Researcher: The target is an HPr-rel-A system PqqD family protein.

Target sequence: MSAPAQSVFSPTVDLSRLGSLAVSRNGFVFDPKSGQSFTVNATGLTTLELLQGGISAREIAMKLAEVYRVPLEIALGGVEGFLRQLARNLP

Starting minibinder: SEEEEIRARVLARIHRIIDDLGDVDYEKRGADPDDIEAVARVIRRILKERRRELEDEEEVRRILKRMIRRIIRQIESPGGRPRLNGFPPQ

Co-folded model of the target and the binder:
């Protein structure tokens, strides 16, 4: 019952929008709708690919917390921050 | 089938557009092959999703050329692009 719907308060990034992106293994990202590009670091590329695969932000945060041995709350904040960066660059 | 014939025509249009841009040796311009592959995947996806809109050959050609040129420019000019950091950063 519990988890606040933090993605509701965060900028919304539509999964279909993510599927339209050109994403390389080098972390280059091009958005054909806006004509803009940006780069992502290695963990950003992994997170973006998982989002494109339909994995929820919470599930991604749980994996990151496990792998990097940080509290889940820290990983959730980190994933939310990345989603905010994505939303700012995918208008 | 009719769908296969349409798909073949769309692919031929893509090849002609790429050939029109083919004066550009992507390796000599420093374009990374992985970035080019990512572009090709997006273009194929867009054409698949917009199949009914591909009836206007001139419009399709203009859209694809504009998109491809924009993507190539972005690949060749990496400086100044926003860098987004996933968690953890580095």

Modeller: Every structure and binding outcome here is a prediction, with no experimental measurement behind it.

Researcher: The first round puts alanine in place of binder Arg45, which hydrogen-bonds to the target's Gly19 backbone, and methionine in place of Ile75, which rests on target Phe28. Keep, cut or indifferent?

Modeller: Indifferent; predicted binding is flat. Ala45 only grazes Gly19, so that bond seems dispensable, while Met75 still covers Phe28. The starting sequence remains the working design.

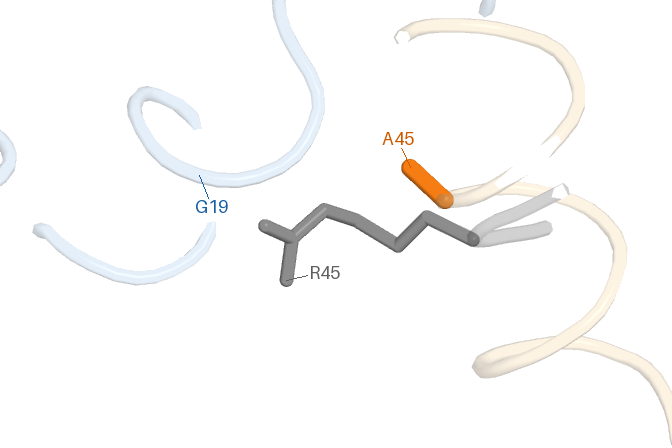
Alanine in place of Arg45 near target Gly19, with the old side chain gray, the new orange and target residues blue. These views use one predicted model apiece and draw its polar contacts as dashes; the text goes by what most predictions agree on, which may be fewer bonds.

Researcher: Is glutamate in place of binder Asp34, with alanine in place of Asn85, favourable? The old residues touch target Arg25 and Asn41 respectively, and Asn85's backbone bonds to target Gln85.

Modeller: Neutral, as modelled. Glu34 forms a salt bridge with Arg25, while Ala85 loses Asn41 but retains the backbone bond. Exposed salt bridges compete with water, which may limit the gain.

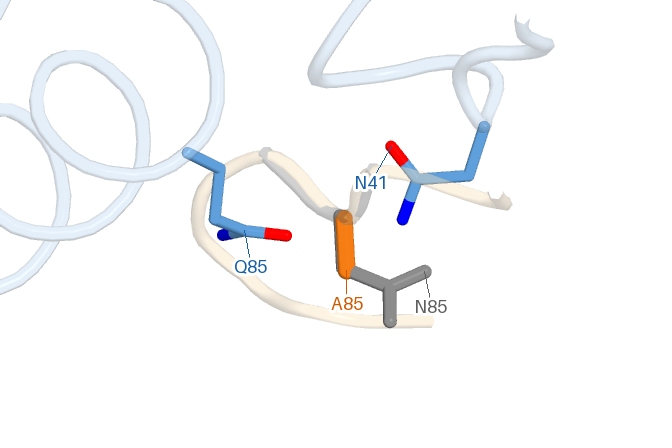
Alanine in place of Asn85, with target Asn41 and Gln85.

Researcher: Which way does binding move with arginine in place of binder Glu5, which has no steady target contact, and glutamate in place of Arg45, the partner of target Gly19?

Modeller: Nowhere; the prediction stays put. Neither new residue holds the target. Even charge reversal at 45 is tolerated, again suggesting that its bond matters little.

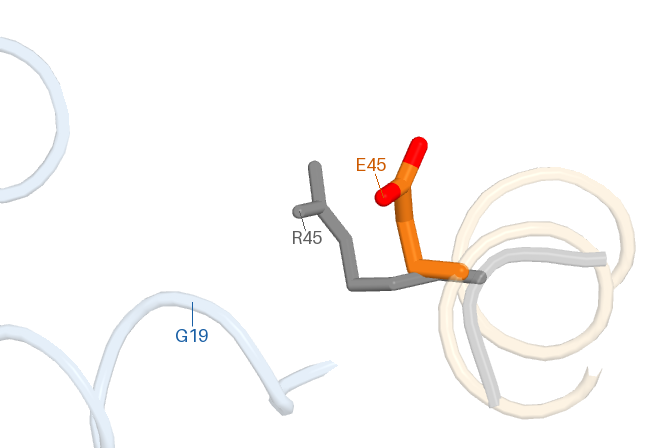
Glutamate in place of Arg45, with target Gly19.

Researcher: Next come glutamine in place of binder Pro82 and isoleucine in place of Leu84. Both touch target Phe38 and pair backbones with Thr39; Leu84 also bonds to Asn41 and touches Gln85, Leu86 and Asn89. Your call?

Modeller: Indifferent; computed binding is level. Gln82 trades Phe38 for Asn89, and Ile84 adds target Phe82. The backbone pairing survives and 84 stays hydrophobic, probably preserving what matters.

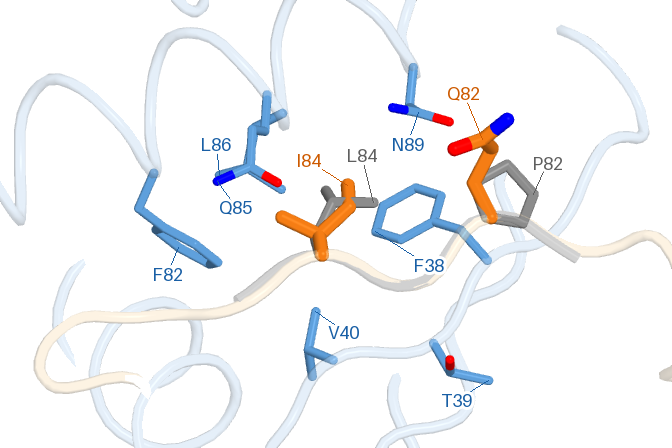
Isoleucine in place of Leu84 and glutamine in place of Pro82, with target Phe38, Thr39, Phe82 and Asn89.

Researcher: Does it help to put tyrosine in place of binder Val42 and histidine in place of Pro88? Val42 meets target Ala22 and Pro32; Pro88 lies against Tyr68 and Thr43, bonding to the latter through its backbone.

Modeller: No, the prediction is unfavourable, and the complex has no reliable arrangement. Tyrosine may crowd a small site, or the loop may need proline's rigidity; the effects cannot be separated.

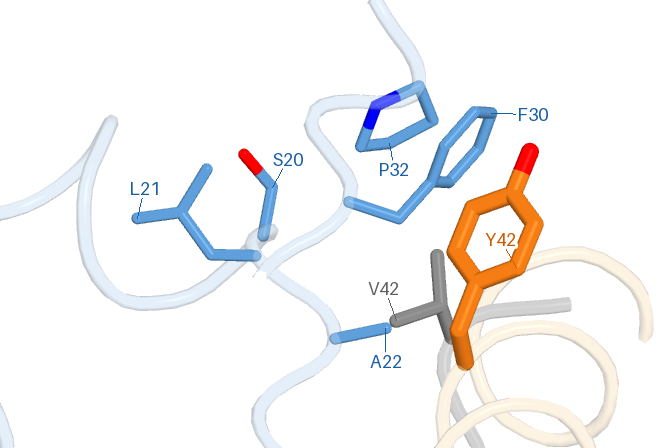
Tyrosine in place of Val42, with target Ala22, Phe30 and Pro32.

Researcher: Where do asparagine in place of binder Arg41 and lysine in place of Pro82 push binding? Arg41 bonds to the target's Val23 backbone, and Pro82 meets Phe38 and Thr39.

Modeller: Neither way, in the prediction. Asn41 lets go, and Lys82 loses Phe38 but still pairs with Thr39. Position 82 seems to work mainly through its backbone.

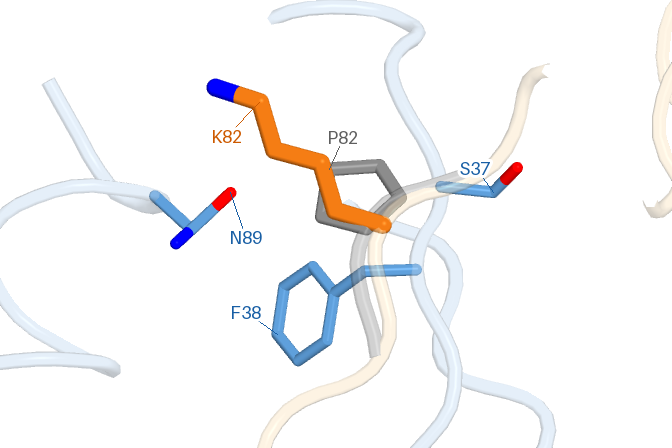
Lysine in place of Pro82, with target Ser37, Phe38 and Asn89.

Researcher: Would you keep valine in place of binder Ile71, which touches target Phe30, with isoleucine in place of Gly86, whose backbone bonds to target Asn41 and Thr43?

Modeller: Indifferent; expected binding is flat. Val71 still reaches Phe30. Ile86 nestles against target Thr43, Gly78, Val79 and Phe82, but the backbone bonds from binder 86 and 88 to Thr43 disappear, perhaps cancelling the gain.

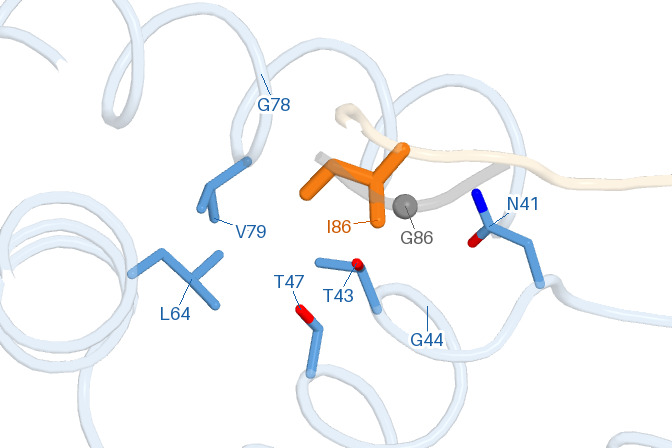
Isoleucine in place of Gly86, with target Asn41, Thr43, Gly78 and Val79.

Researcher: Is alanine in place of binder Val10 favourable? This first-helix valine has no lasting target contact.

Modeller: It is predicted to be neutral. Ala10 also stays clear of the target.

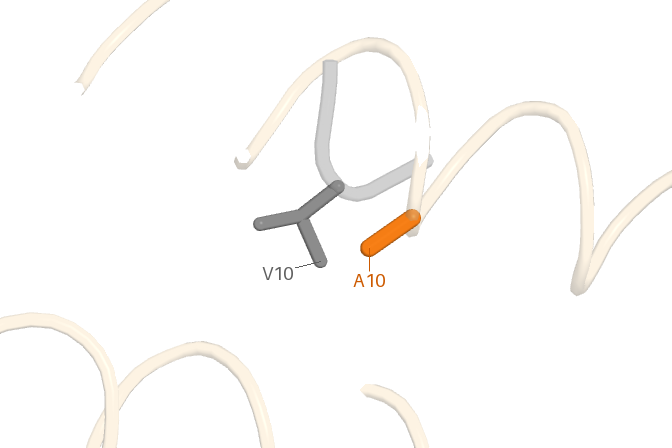
Alanine in place of Val10, with the old binder overlaid on the new pose and no target residue nearby.

Researcher: In which direction do threonine in place of binder Ala38 and histidine in place of Phe87 push binding? Ala38 fits against target Ala22, Val23 and Ser24; Phe87 sits among Leu64, Val70, Ile74, Ala75 and Gly78.

Modeller: Downward, by prediction, with the placement left uncertain. Polar histidine plausibly suits that greasy pocket poorly, though threonine could also crowd the target strand.

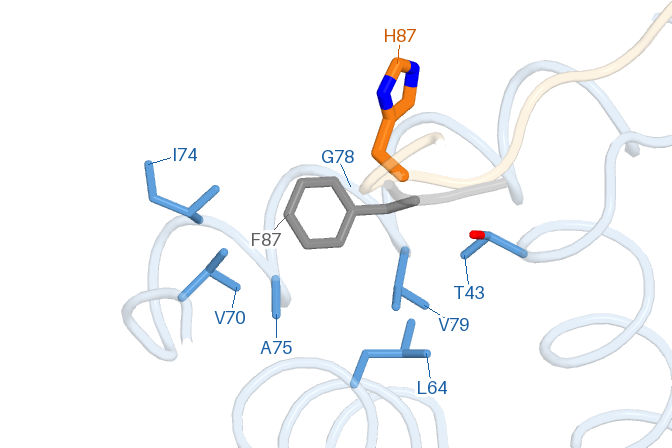
Histidine in place of Phe87, with target Leu64, Val70, Ile74 and Ala75.

Researcher: Give me a call on tyrosine in place of binder Arg83 and aspartate in place of Leu84. Arg83 only brushes target Thr39, Asn41 and Gln85, while Leu84 lodges against Phe38 and Leu86.

Modeller: Cut; predicted binding worsens, and no dependable pose emerges. Burying a charge where leucine and isoleucine both fit is the likely cost, although tyrosine may contribute.

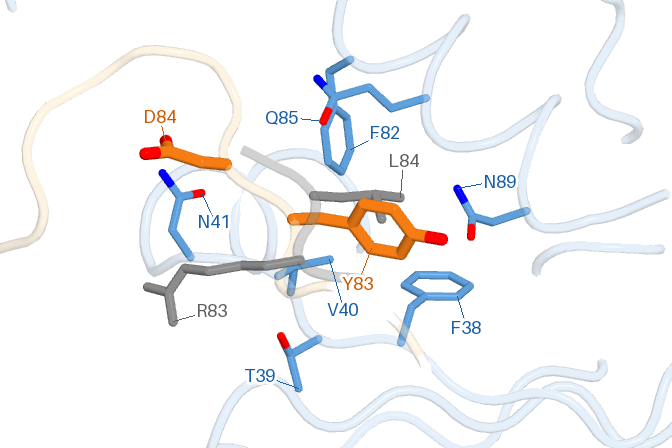
Aspartate in place of Leu84 and tyrosine in place of Arg83, overlaid on the earlier pose, with target Phe38, Thr39 and Asn41.

Researcher: Are methionine in place of binder Ile36 and valine in place of Arg81 favourable? Ile36 has no regular target contact; Arg81 lies across target Phe28, Ser37 and Phe38.

Modeller: Yes, the prediction is favourable, and this becomes the working design. Met36 skims Phe28, and Val81 retains Ser37 and Phe38. Binder Val39 and Met67 now meet Phe30, and Ile71 reaches Phe28, though Arg41's bond goes. Better hydrophobic cover of those rings may explain it, with neither change isolated.

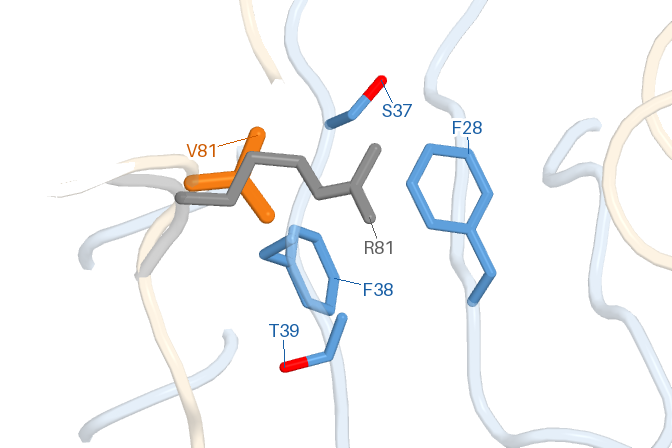
Valine in place of Arg81, with target Phe28, Ser37 and Phe38.

Researcher: Which way do alanine in place of binder Val10 and leucine in place of Ala40 take that design? Neither old residue holds the target.

Modeller: Upward, as computed, so both enter the working design. Neither new residue makes steady contact, but binder Arg70 gains target Gly35 and a bond to Ser34's backbone, and Gln74 meets Gln36. Ala10 alone was neutral earlier, hinting that Leu40 adjusts helix packing, but leucine is never tested alone.

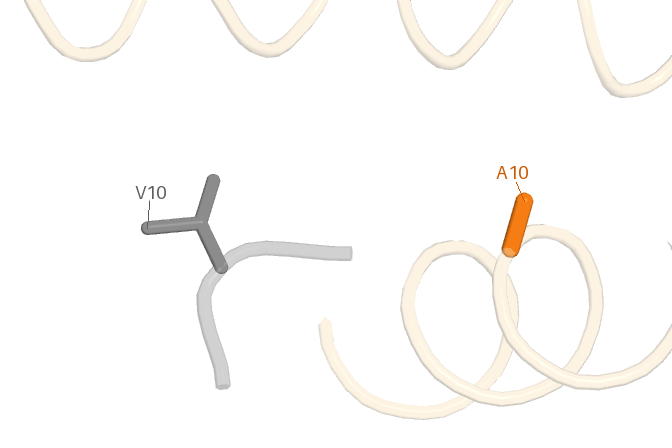
Alanine in place of Val10, with the old binder overlaid on the new pose and no target residue in range.

Researcher: Keep or cut alanine in place of binder Pro82, the neighbour of target Phe38 and Thr39?

Modeller: Indifferent; modelled binding is flat. Ala82 loses Phe38 but preserves the Thr39 pairing, as glutamine and lysine do, again pointing to the backbone.

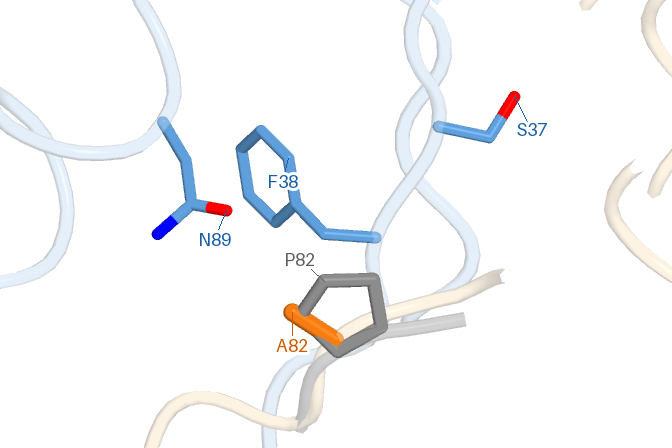
Alanine in place of Pro82, with target Ser37, Phe38 and Asn89.

Researcher: Is phenylalanine in place of binder Asp35, with histidine in place of Gln74, favourable? Asp35 hydrogen-bonds to target Ser24 and Asn26 and touches Phe28; Gln74 bonds to Gly35 and Ser37 and touches Gln36.

Modeller: No, predicted binding is far worse, so we drop it. Phe35 lies against Ser24 and Phe28, and His74 against Phe28 and Ser37, but their hydrogen bonds vanish, and binder Val39 leaves Phe28 and Phe30. Packing apparently cannot replace those polar matches, though either change could dominate.

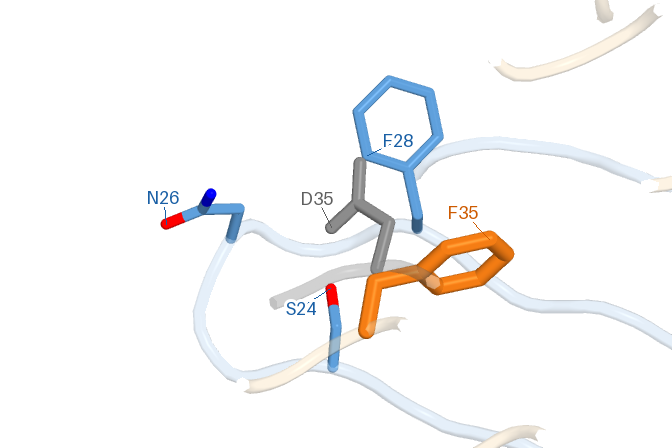
Phenylalanine in place of Asp35, with target Ser24, Asn26 and Phe28.

Researcher: Where does glycine in place of binder Glu3, which has no stable target contact, push binding?

Modeller: The prediction stays put. Gly3 makes no contact either, and a helix's frayed end often tolerates glycine.

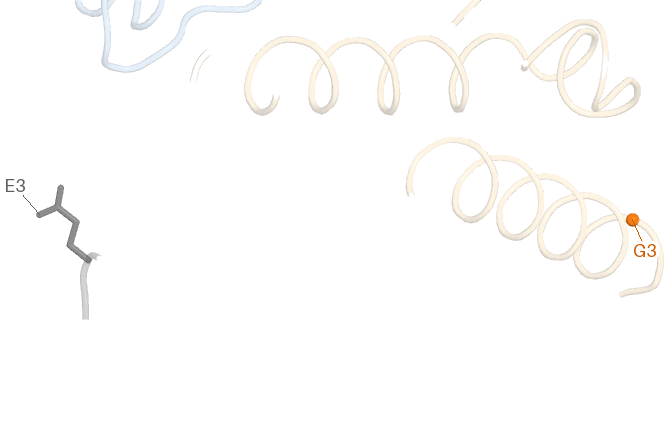
Glycine in place of Glu3, with the old binder overlaid on the new pose and no target residue nearby.

Researcher: Your call on leucine in place of binder Arg51, a second-helix residue without steady target contact?

Modeller: Keep; predicted binding improves greatly, giving a new working design. Leu51 stays off the target, yet the first helix now engages: binder Leu11 meets target Pro32, Ile14 meets Phe30, and His15 bonds to Ser20's backbone. Binder Asp32, Asp34 and Asp35 give up polar links to Asn26, Arg25 and Ser24. Leucine may favour a different helix arrangement, but the contacts do not show how.

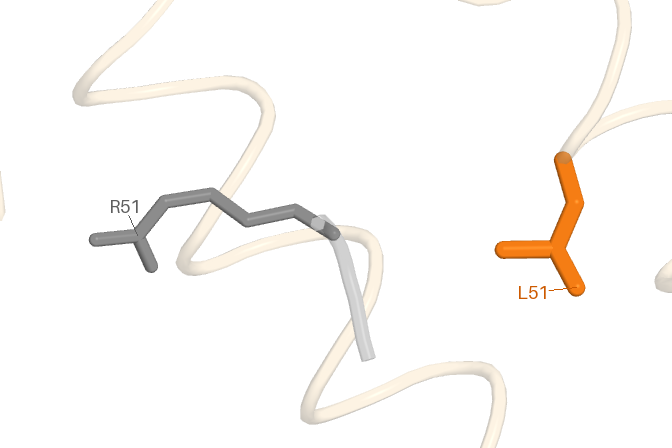
Leucine in place of Arg51, with the old binder overlaid on the new pose and no target residue in range.

Researcher: Is proline in place of binder Val81, which leans on target Phe38, favourable?

Modeller: Neutral, as predicted, so valine stays. Pro81 touches Phe38 and Ser37; either compact nonpolar side chain seems adequate.

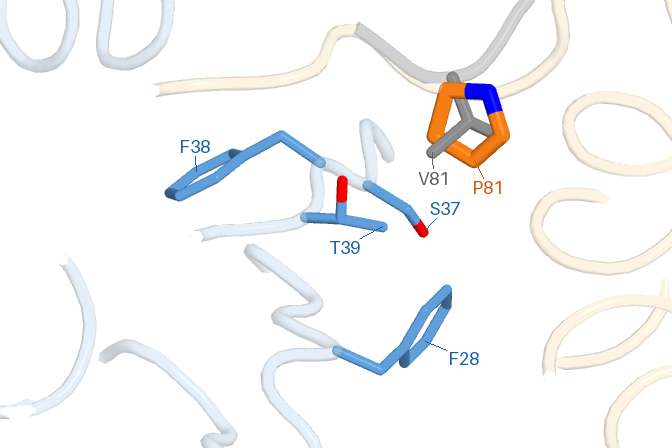
Proline in place of Val81, with target Ser37 and Phe38.

Researcher: Which way do threonine in place of binder Met67 and valine in place of Ile71 push binding? Both old residues contact target Phe30, and Ile71 also Phe28.

Modeller: Steeply downward, in the prediction. The shorter side chains still reach those rings, but the pose shifts: the first helix loses Pro32, Phe30 and Ser20, while binder Asp32 and Asp35 regain their bonds. This arrangement may need more hydrophobic bulk. Val71 was tolerated earlier, but with another partner change and pose, so Thr67 cannot take sole blame.

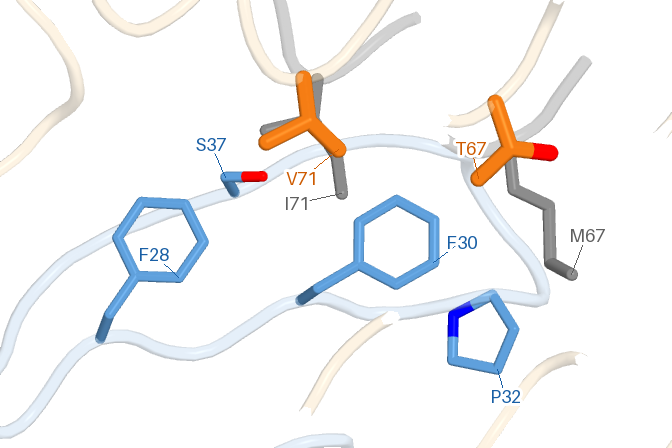
Valine in place of Ile71 and threonine in place of Met67, with target Phe28, Phe30 and Pro32.

Researcher: Which design is best overall, and what does this target want?

Modeller: The best carries Ala10, Met36, Leu40, Leu51 and Val81. It has a confidently modelled interface and far better predicted binding than the start: SEEEEIRARALARIHRIIDDLGDVDYEKRGADPDDMEAVLRVIRRILKERLRELEDEEEVRRILKRMIRRIIRQIESPGGVPRLNGFPPQ

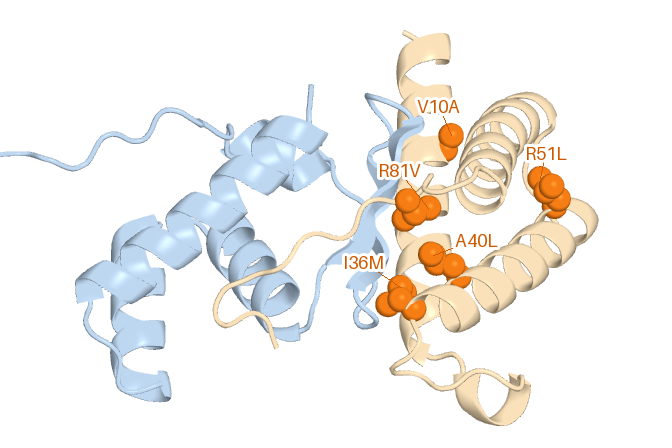
The final complex, with the target pale blue, the binder pale orange and changed side chains as orange spheres.

Modeller: The predictions favour hydrophobic cover for target Phe28 and Phe30, supplied by binder Ile14, Ile18, Leu40, Ile43, Met67 and Ile71, with Leu11 on target Pro32. Around that patch, binder His15, Asp23, Arg70 and Gln74 provide polar partners for target Ser20, Arg25, Ser34 and Ser37. Leucine at binder 51 helps indirectly.

They also favour a binder loop that pairs its backbone with target Thr39, Asn41 and Thr43, with an aliphatic residue at 84, phenylalanine at 87 and proline at 88. Position 82 is permissive. Judging from paired changes, avoid charge at 84, polarity at 87, shrinking 67 and 71 together, and trading the hydrogen bonds at 35 and 74 for rings.